# Shaping a minibinder against anthranilate synthase

The target is anthranilate synthase, an enzyme of tryptophan biosynthesis, possibly represented here by a single domain.

Target sequence: MTRILVVDNYDSFVYNLVQYVGAAADDVVVRRNDAIDTAAVRDLDPDGIVVSPGPGTPADAGVTVPVFRELSYPTLGVCLGHQALCAAAGATVTAAPRVVHGKPSTVRHDGTGVFAGLPDTFDTGRYHSLSVPESGLPDAVVPTARTTDGVLMGVRHRDAPHVGVQFHPESILTPVGSELITNFLSLCDTT

The site spans a helix containing Tyr15, a strand around Val28, and loops bearing Asp11, His101, Tyr127 and Ile172. The binder has 64 residues, forming a short strand and two helices.

Starting binder: QRFYWEYSREELLEEAEERYRKQAKRYAKEFRESGDFDEEDIREFFDDFEKDFKRDLKQLLKRR

Folding the sequences together gives this model.
């Protein structure tokens, strides 16, 4: 029985994300980022964690950075959650060089982990004004995906089972999104 | 599968609409302050953003 905690960062599309997780998990527990702390996460003892998109910065997102900094559960960070993974590892989150203007972005990836079996390139929805520059990544954070023009879109942590994607797998603009979430849940089953 | 939320379906619905309005205002402000986008780009962005919200809402309304 697979139990997933979804940390809700007050996301505009949280139910889409929760439904994708529910298609692959047996139990889905949803908690706002300010309604649970890391001690309560340990008491829940989930098989994995999905950290949602949300407004603002990772530093202001309640339990979100602590989940990556203090815990070792398999964890997928989406948009804000991807930024929190990187911030917890010491990377800088900064204003994106451009506000994304509504067209899908094409992403290329390394075919590992959450990207296993996906097409070599695919379109994604992006709704973000902050980004994590690749040049500032600490050694512990490995790039796994980029837009075709080189913007960092995905990472994994070398030492913890933490994965981040800057794009929105739950968006209508990301056709492979459910497959990506299913791949993450498969990684939770082996731990 | 089972879903364990901290609030009711009615509360989720109200929260979703409030979150959408707040985020739409933030994007509108960013477009205004940037000055880099034409009206067509802004319209296309908000059309896609609204489609994602309507889908999210539809999924919430299907939940028991």
């Amino acid at each position: 029985m697979t139990r997933i905690l979804v940390v809700d960062n007050y996301d505009s599309f949280v139910y889409n994300l929760v439904q994708y997780v529910g298609a692959a998990a047996d139990d889905v527990v949803v908690r706002r980022n300010d309604a649970i702390d890391t001690a309560a996460v340990r008491d829940l003892d989930p098989d994995g964690i999905v950290v949602s998109p949300g407004p603002g910065t990772p530093a202001d997102a309640g339990v979100t950075v602590p989940v990556f900094r203090e815990l070792s559960y398999p964890t997928l960070g989406v948009c804000l959650g991807h930024q929190a993974l990187c911030a917890a590892a010491g990377a800088t989150v900064t204003a994106a060089p451009r506000v994304v203007h509504g067209k899908p972005s094409t992403v290329r990836h390394d075919g590992t982990g959450v990207f296993a079996g996906l097409p070599d390139t695919f379109d994604t929805g992006r709704y973000h004004s902050l980004s994590v520059p690749e040049s500032g990544l600490p050694d512990a954070v490995v790039p796994t995906a980029r837009t075709t023009d080189g913007v960092l879109m995905g990472v994994r942590h070398r030492d913890a089972p933490h994965v981040g994607v800057q794009f929105h797998p739950e968006s209508i603009l990301t056709p492979v999104g459910s497959e990506l979430i299913t791949n993450f849940l498969s990684l939770c089953d082996t731990t | 599968q089972r879903f364990y939320w901290e609030y009711s379906r009615e509360e989720l619905l109200e929260e979703a609409e409030e979150r959408y309005r707040k985020q739409a205002k933030r994007y509108a402000k960013e477009f205004r302050e940037s000055g880099d986008f034409d009206e067509e780009d802004i319209r296309e962005f908000f059309d896609d953003f609204e489609k994602d919200f309507k889908r999210d809402l539809k999924q919430l309304l299907k939940r028991r």

All structures and binding outcomes here are computed, and none has been tested experimentally. Each trial mutates the parent sequence, the best design so far.

## The strand and second helix

Problem 1. Characterise the predicted effect of F3Y with F45K.

Solution. Highly unfavourable: no reliable bound arrangement emerges. Binder Phe3 lay against target Val18, Gly22 and Val28, and binder Phe45 against target His101, Gly102 and Tyr127. Adding a hydroxyl and a charge may spoil these nonpolar contacts.

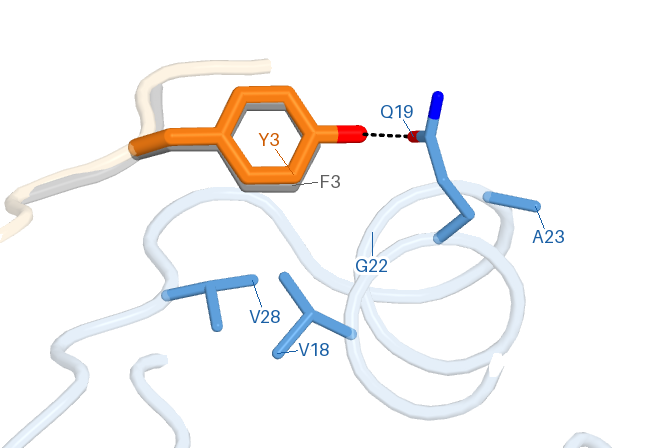
F3Y near target Val18, Gly22 and Val28, with old side chains gray, new ones orange and target residues blue. Each close-up shows one of several predicted models, with close polar atoms joined by dashes; the text follows the consensus of the predictions, so the two can differ.

Problem 2. Claim: the Y4F, L60I variant is a better binder than the parent sequence. Agree or disagree?

Solution. Disagree; predicted binding is about equal. Binder Ile60 touches target Tyr15 as leucine did. Binder Phe4 keeps contact with target Asp27 but loses Val29 and its backbone hydrogen bonds, at surprisingly little net cost.

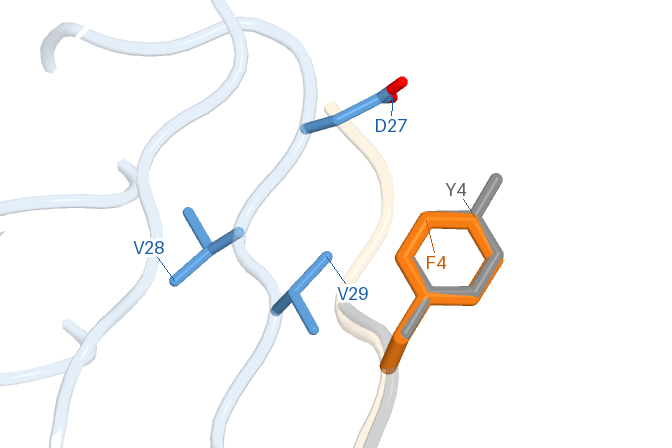
Y4F beside target Asp27, Val28 and Val29.

Problem 3. How do F37D and D56Q change binding?

Solution. They boost predicted binding, and both enter the parent sequence. Binder Asp37 trades contact with target Val99 for a salt bridge to Arg98. Binder Gln56 hydrogen-bonds to the target backbone at Ser12 and Val14, besides Tyr15 and Asn16, which aspartate already reached. Its longer amide, both donor and acceptor, plausibly suits this backbone, though either mutation could supply the gain.

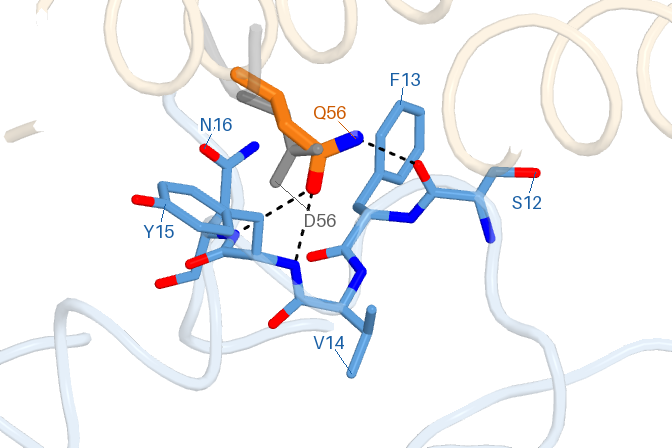
D56Q beside target Ser12 through Asn16.

Problem 4. What effect are Q1M and F3Y expected to have?

Solution. Unfavourable: modelled binding suffers. Binder Met1 cannot make glutamine's hydrogen bond to the target's Gly22 backbone, a possible cause. Binder Tyr3 keeps phenylalanine's contacts, hinting that F45K was the greater disruption in trial 1.

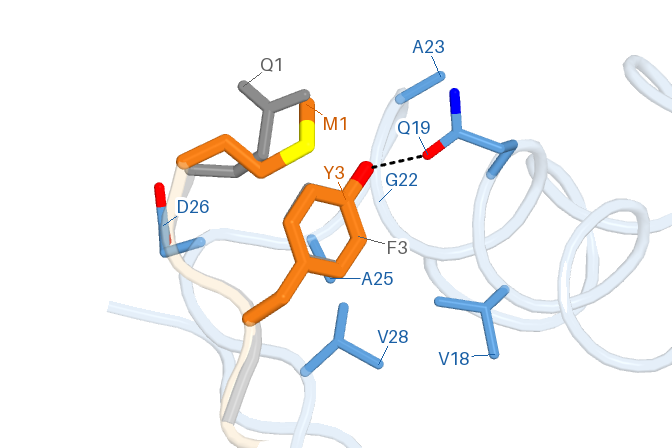
Q1M and F3Y near target Val18, Gly22, Asp26 and Val28.

## The first helix and other anchoring points

Problem 5. Claim: F3M with R19K improves binding. Agree or disagree?

Solution. Disagree; predicted binding is far worse. Binder Met3 retains only target Val18. Binder Arg19 formed a salt bridge with target Asp8 and a hydrogen bond to the Asp11 backbone, and lysine loses both. Positive charge alone seems unable to replace arginine's long reach and broad guanidinium group.

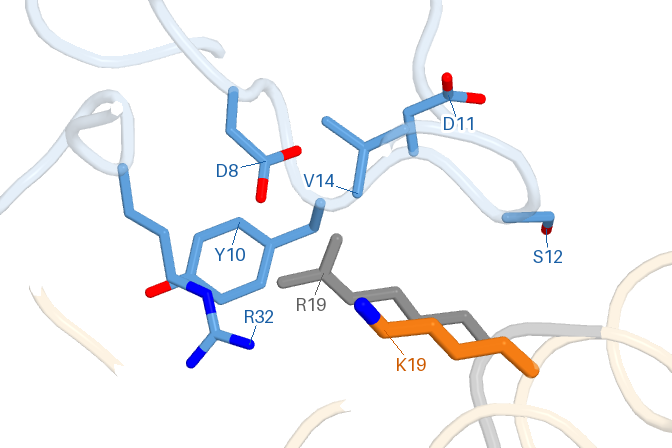
R19K near target Asp8, Asp11 and Arg32.

Problem 6. Explain briefly how R19I and Q23L change binding.

Solution. They severely erode predicted binding, leaving no dependable model of the complex. Binder Gln23 only grazed target Ser12 and Pro55, so the likelier cause is isoleucine's inability to supply binder Arg19's polar bonds.

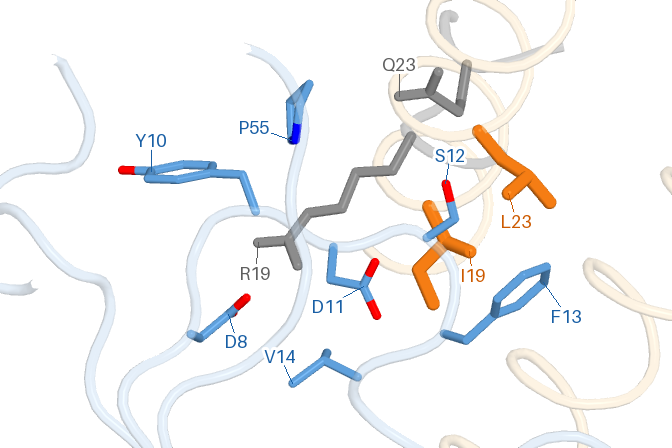
R19I and Q23L, overlaid on the parent's pose, near target Asp8, Ser12 and Pro55.

Problem 7. Characterise the effect of R2K with F3H.

Solution. Unfavourable: computed binding falls. Binder Lys2 loses arginine's salt bridge to target Asp27 and its backbone pairing with target Asp26 and Val28. Binder His3, smaller and more polar than phenylalanine, merely brushes the target strand. Together they appear to loosen the pairing of the strands.

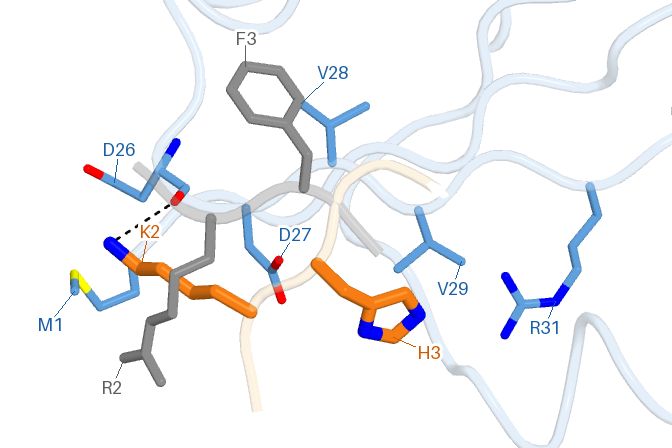
R2K and F3H near target Asp26 through Val29, with the old binder overlaid on the new pose.

Problem 8. Claim: the D37Y, D52M variant outperforms the parent sequence. Agree or disagree?

Solution. Disagree; it is predicted to bind far worse. Binder Tyr37 swaps the salt bridge with target Arg98 for a hydrogen bond to the Val99 backbone. Binder Met52 fits against target Phe13, Ser171 and Ile172 but gives up aspartate's hydrogen bonds. Neighbouring contacts with target Tyr127 and Leu173 also vanish, so the cause is unresolved.

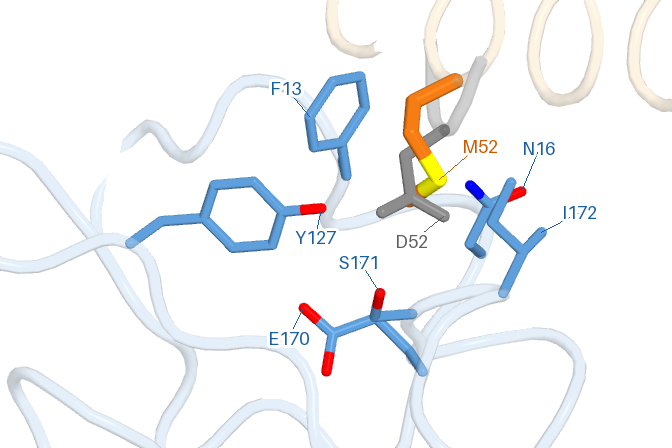
D52M among target Phe13, Tyr127, Ser171 and Ile172.

Problem 9. What do Q1L and R19H do to binding?

Solution. They sharply erode it in the model. Binder Leu1 loses the hydrogen bond to target Gly22. Binder His19 bonds to the target's Tyr10 backbone, but this shorter, mostly neutral side chain forms no salt bridge with Asp8, probably a substantial loss.

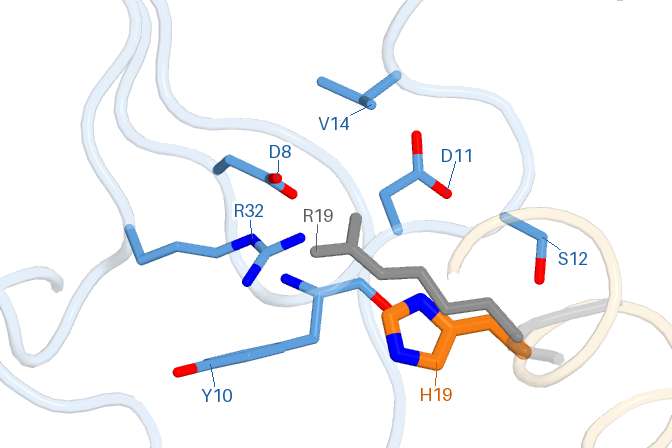
R19H near target Asp8, Tyr10 and Ser12.

## Aromatic contacts and the target's helix

Problem 10. Characterise the effect of L12I with F45L.

Solution. Highly unfavourable: predicted binding drops and the binder shifts. Binder position 12 skims target Tyr15 either way. Binder Leu45 abandons target Val100 through Gly102 and Tyr127, only grazing Leu173. This surface seems to need a broad ring rather than just a hydrophobic group.

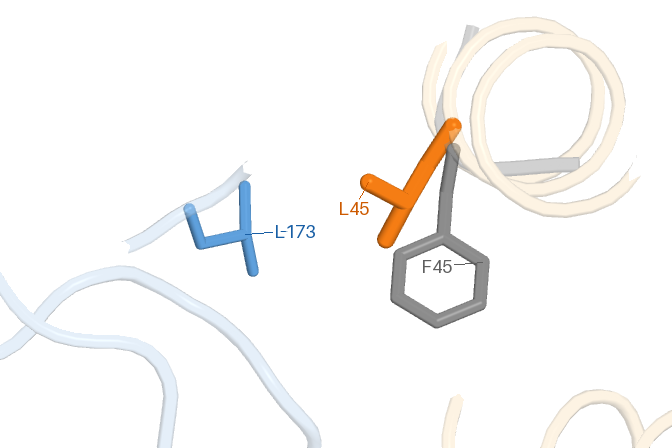
F45L near target Leu173, with the old binder overlaid on the new pose.

Problem 11. Claim: Q1E with L60Y strengthens binding. Agree or disagree?

Solution. Disagree; binding is predicted to weaken. Binder Tyr60 still meets target Tyr15. Binder Glu1 loses the hydrogen bond to target Gly22 and brings negative charge beside Asp26, either of which could hurt.

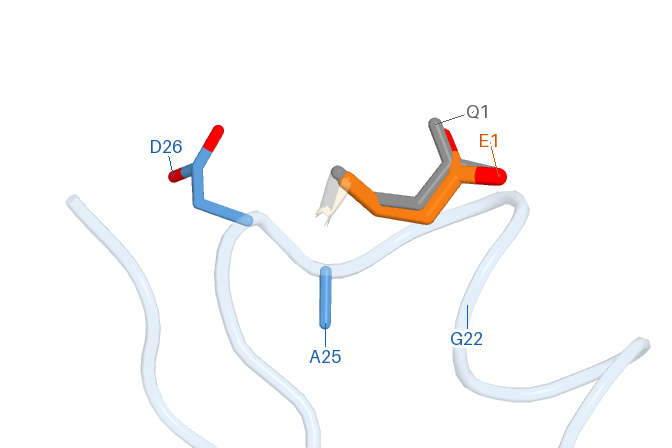
Q1E near target Gly22, Ala25 and Asp26.

Problem 12. How do Y27W and F31R alter binding?

Solution. They greatly erode predicted binding. Binder Trp27 still touches target Tyr127 but lacks the hydroxyl for bonding to its backbone. Binder Arg31 contacts target His101, whereas phenylalanine covered Val99. Losing either the polar bond or the hydrophobic cover may be responsible.

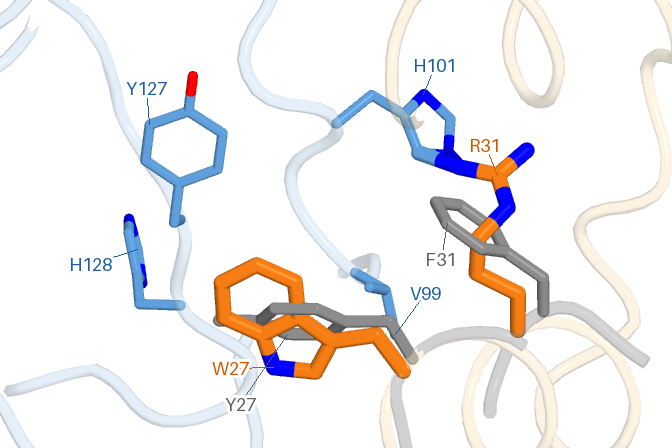
Y27W and F31R near target Val99, His101 and Tyr127.

Problem 13. Characterise the effect of F49M with Q59F.

Solution. Favourable: modelled binding improves, and both mutations join the parent sequence. Binder Met49 keeps target Phe13 but releases Tyr127. Binder Phe59 extends glutamine's contact with target Tyr15 to Val18 and Gln19. A ring covering this partly nonpolar helix face plausibly helps, although it is not tested alone.

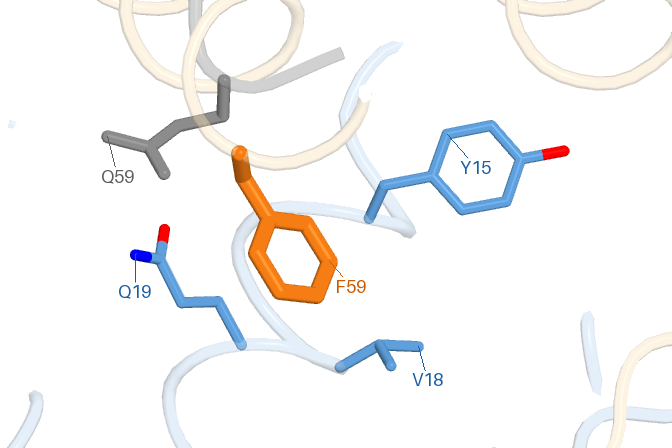
Q59F against target Tyr15, Val18 and Gln19.

Problem 14. Claim: the D37R, L60D variant binds better. Agree or disagree?

Solution. Disagree; predicted binding is much worse. Binder Asp60 leaves target Tyr15, whose ring likely prefers a nonpolar neighbour. Binder Arg37 finds no stable partner, though Asp37 only brushes target His101 in this parent sequence.

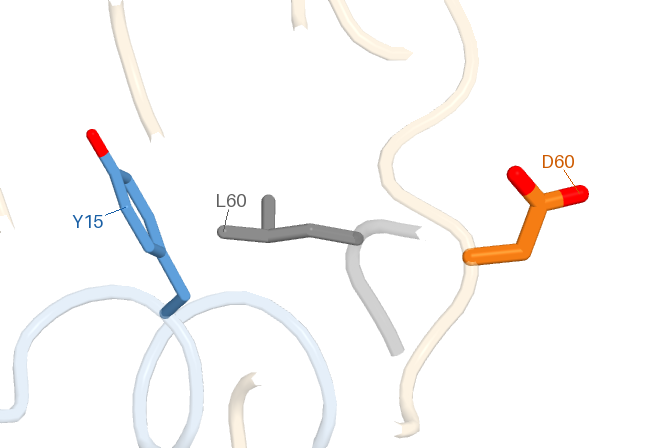
L60D near target Tyr15.

## Charged positions along the interface

Problem 15. Explain briefly how D41E and D52M change binding.

Solution. They leave predicted binding about as is, so neither is kept. Binder Glu41 preserves the salt bridge with target Lys103. Binder Met52 loses a hydrogen bond to the target's Ile172 backbone but retains the surrounding contacts. This tolerance points toward D37Y in trial 8, although the parent sequence has since changed.

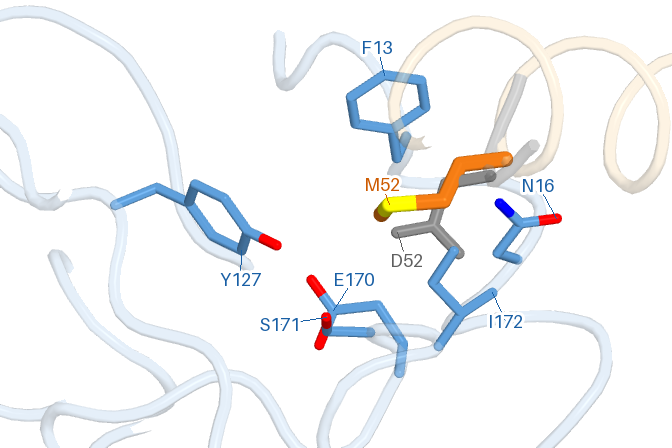
D52M beside target Phe13, Asn16, Ser171 and Ile172.

Problem 16. What effect is expected from F3V with D52W?

Solution. Highly unfavourable: computed binding suffers greatly. The smaller binder Val3 no longer reaches target Gly22. Binder Trp52 adds contacts with target Tyr127, His168 and Glu170, but loses Ile172, as does binder Lys51. Its bulk may displace its neighbours, while valine may underfill its patch.

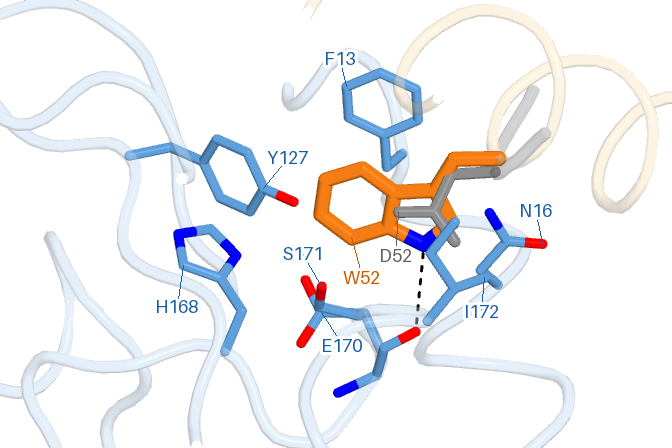
D52W among target Phe13, Tyr127, His168 and Glu170.

Problem 17. Claim: Y4F with D36L improves on the parent sequence. Agree or disagree?

Solution. Disagree; predicted binding is about equal, and the parent sequence stays. Binder Phe4 keeps tyrosine's contacts and backbone pairing, suggesting the hydroxyl is dispensable. Binder Leu36 replaces a salt bridge to target Arg98 with simple contact, at no evident net cost.

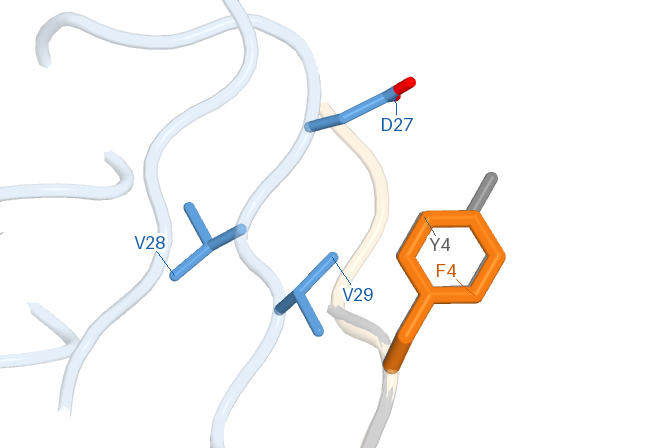
Y4F alongside target Asp27 through Val29.

Problem 18. How do A16S and R19A change binding?

Solution. They strongly erode predicted binding. The more polar binder Ser16 loses alanine's contact with target Tyr15. Binder Ala19 keeps only a backbone hydrogen bond to target Ser12, and losing the link to Asp8 again seems costly.

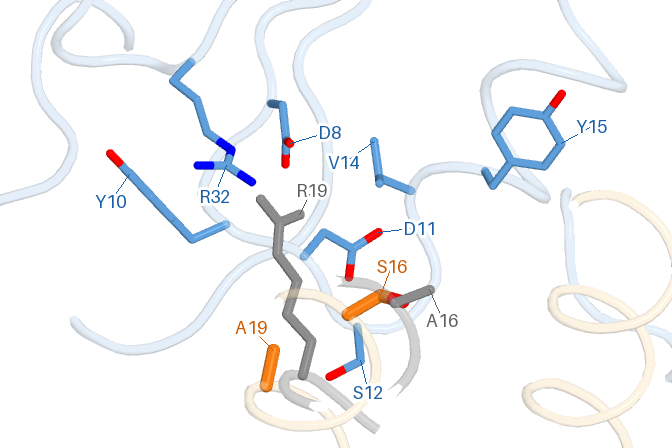
A16S and R19A near target Asp8, Ser12 and Tyr15.

## What the target wants

The best design comes from trial 13 and carries F37D, F49M, D56Q and Q59F. It is predicted to bind far better than the starting binder, with a confidently modelled interface.

Final binder: QRFYWEYSREELLEEAEERYRKQAKRYAKEFRESGDDDEEDIREFFDDMEKDFKRQLKFLLKRR

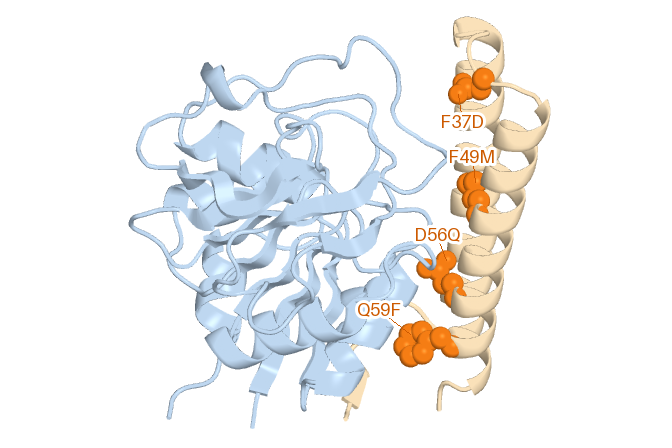
The final complex, with the target pale blue, the binder pale orange and side chains changed from the start as orange spheres.

Because mutations came in pairs, individual preferences are inferences. The predictions favor keeping binder Arg19 against target Asp8 and the Asp11 backbone, Phe45 against target His101 and Tyr127, and a paired strand whose Phe3 covers target Val18, Gly22 and Val28. Binder Gln1, Tyr27 and Phe31 also appear worth retaining.

Along the target's helix, they favor an amide at binder position 56 for backbone hydrogen bonds, an aromatic ring at 59, and leucine or isoleucine at 60. Binder positions 4, 36, 41 and 52 allow some latitude, and Met49 and Asp37 accompany gains.

The predictions disfavor replacing binder Arg19, shrinking the rings at 3 or 45, and placing charge at 45 or 60, and they suggest caution with bulky residues at 37 and 52.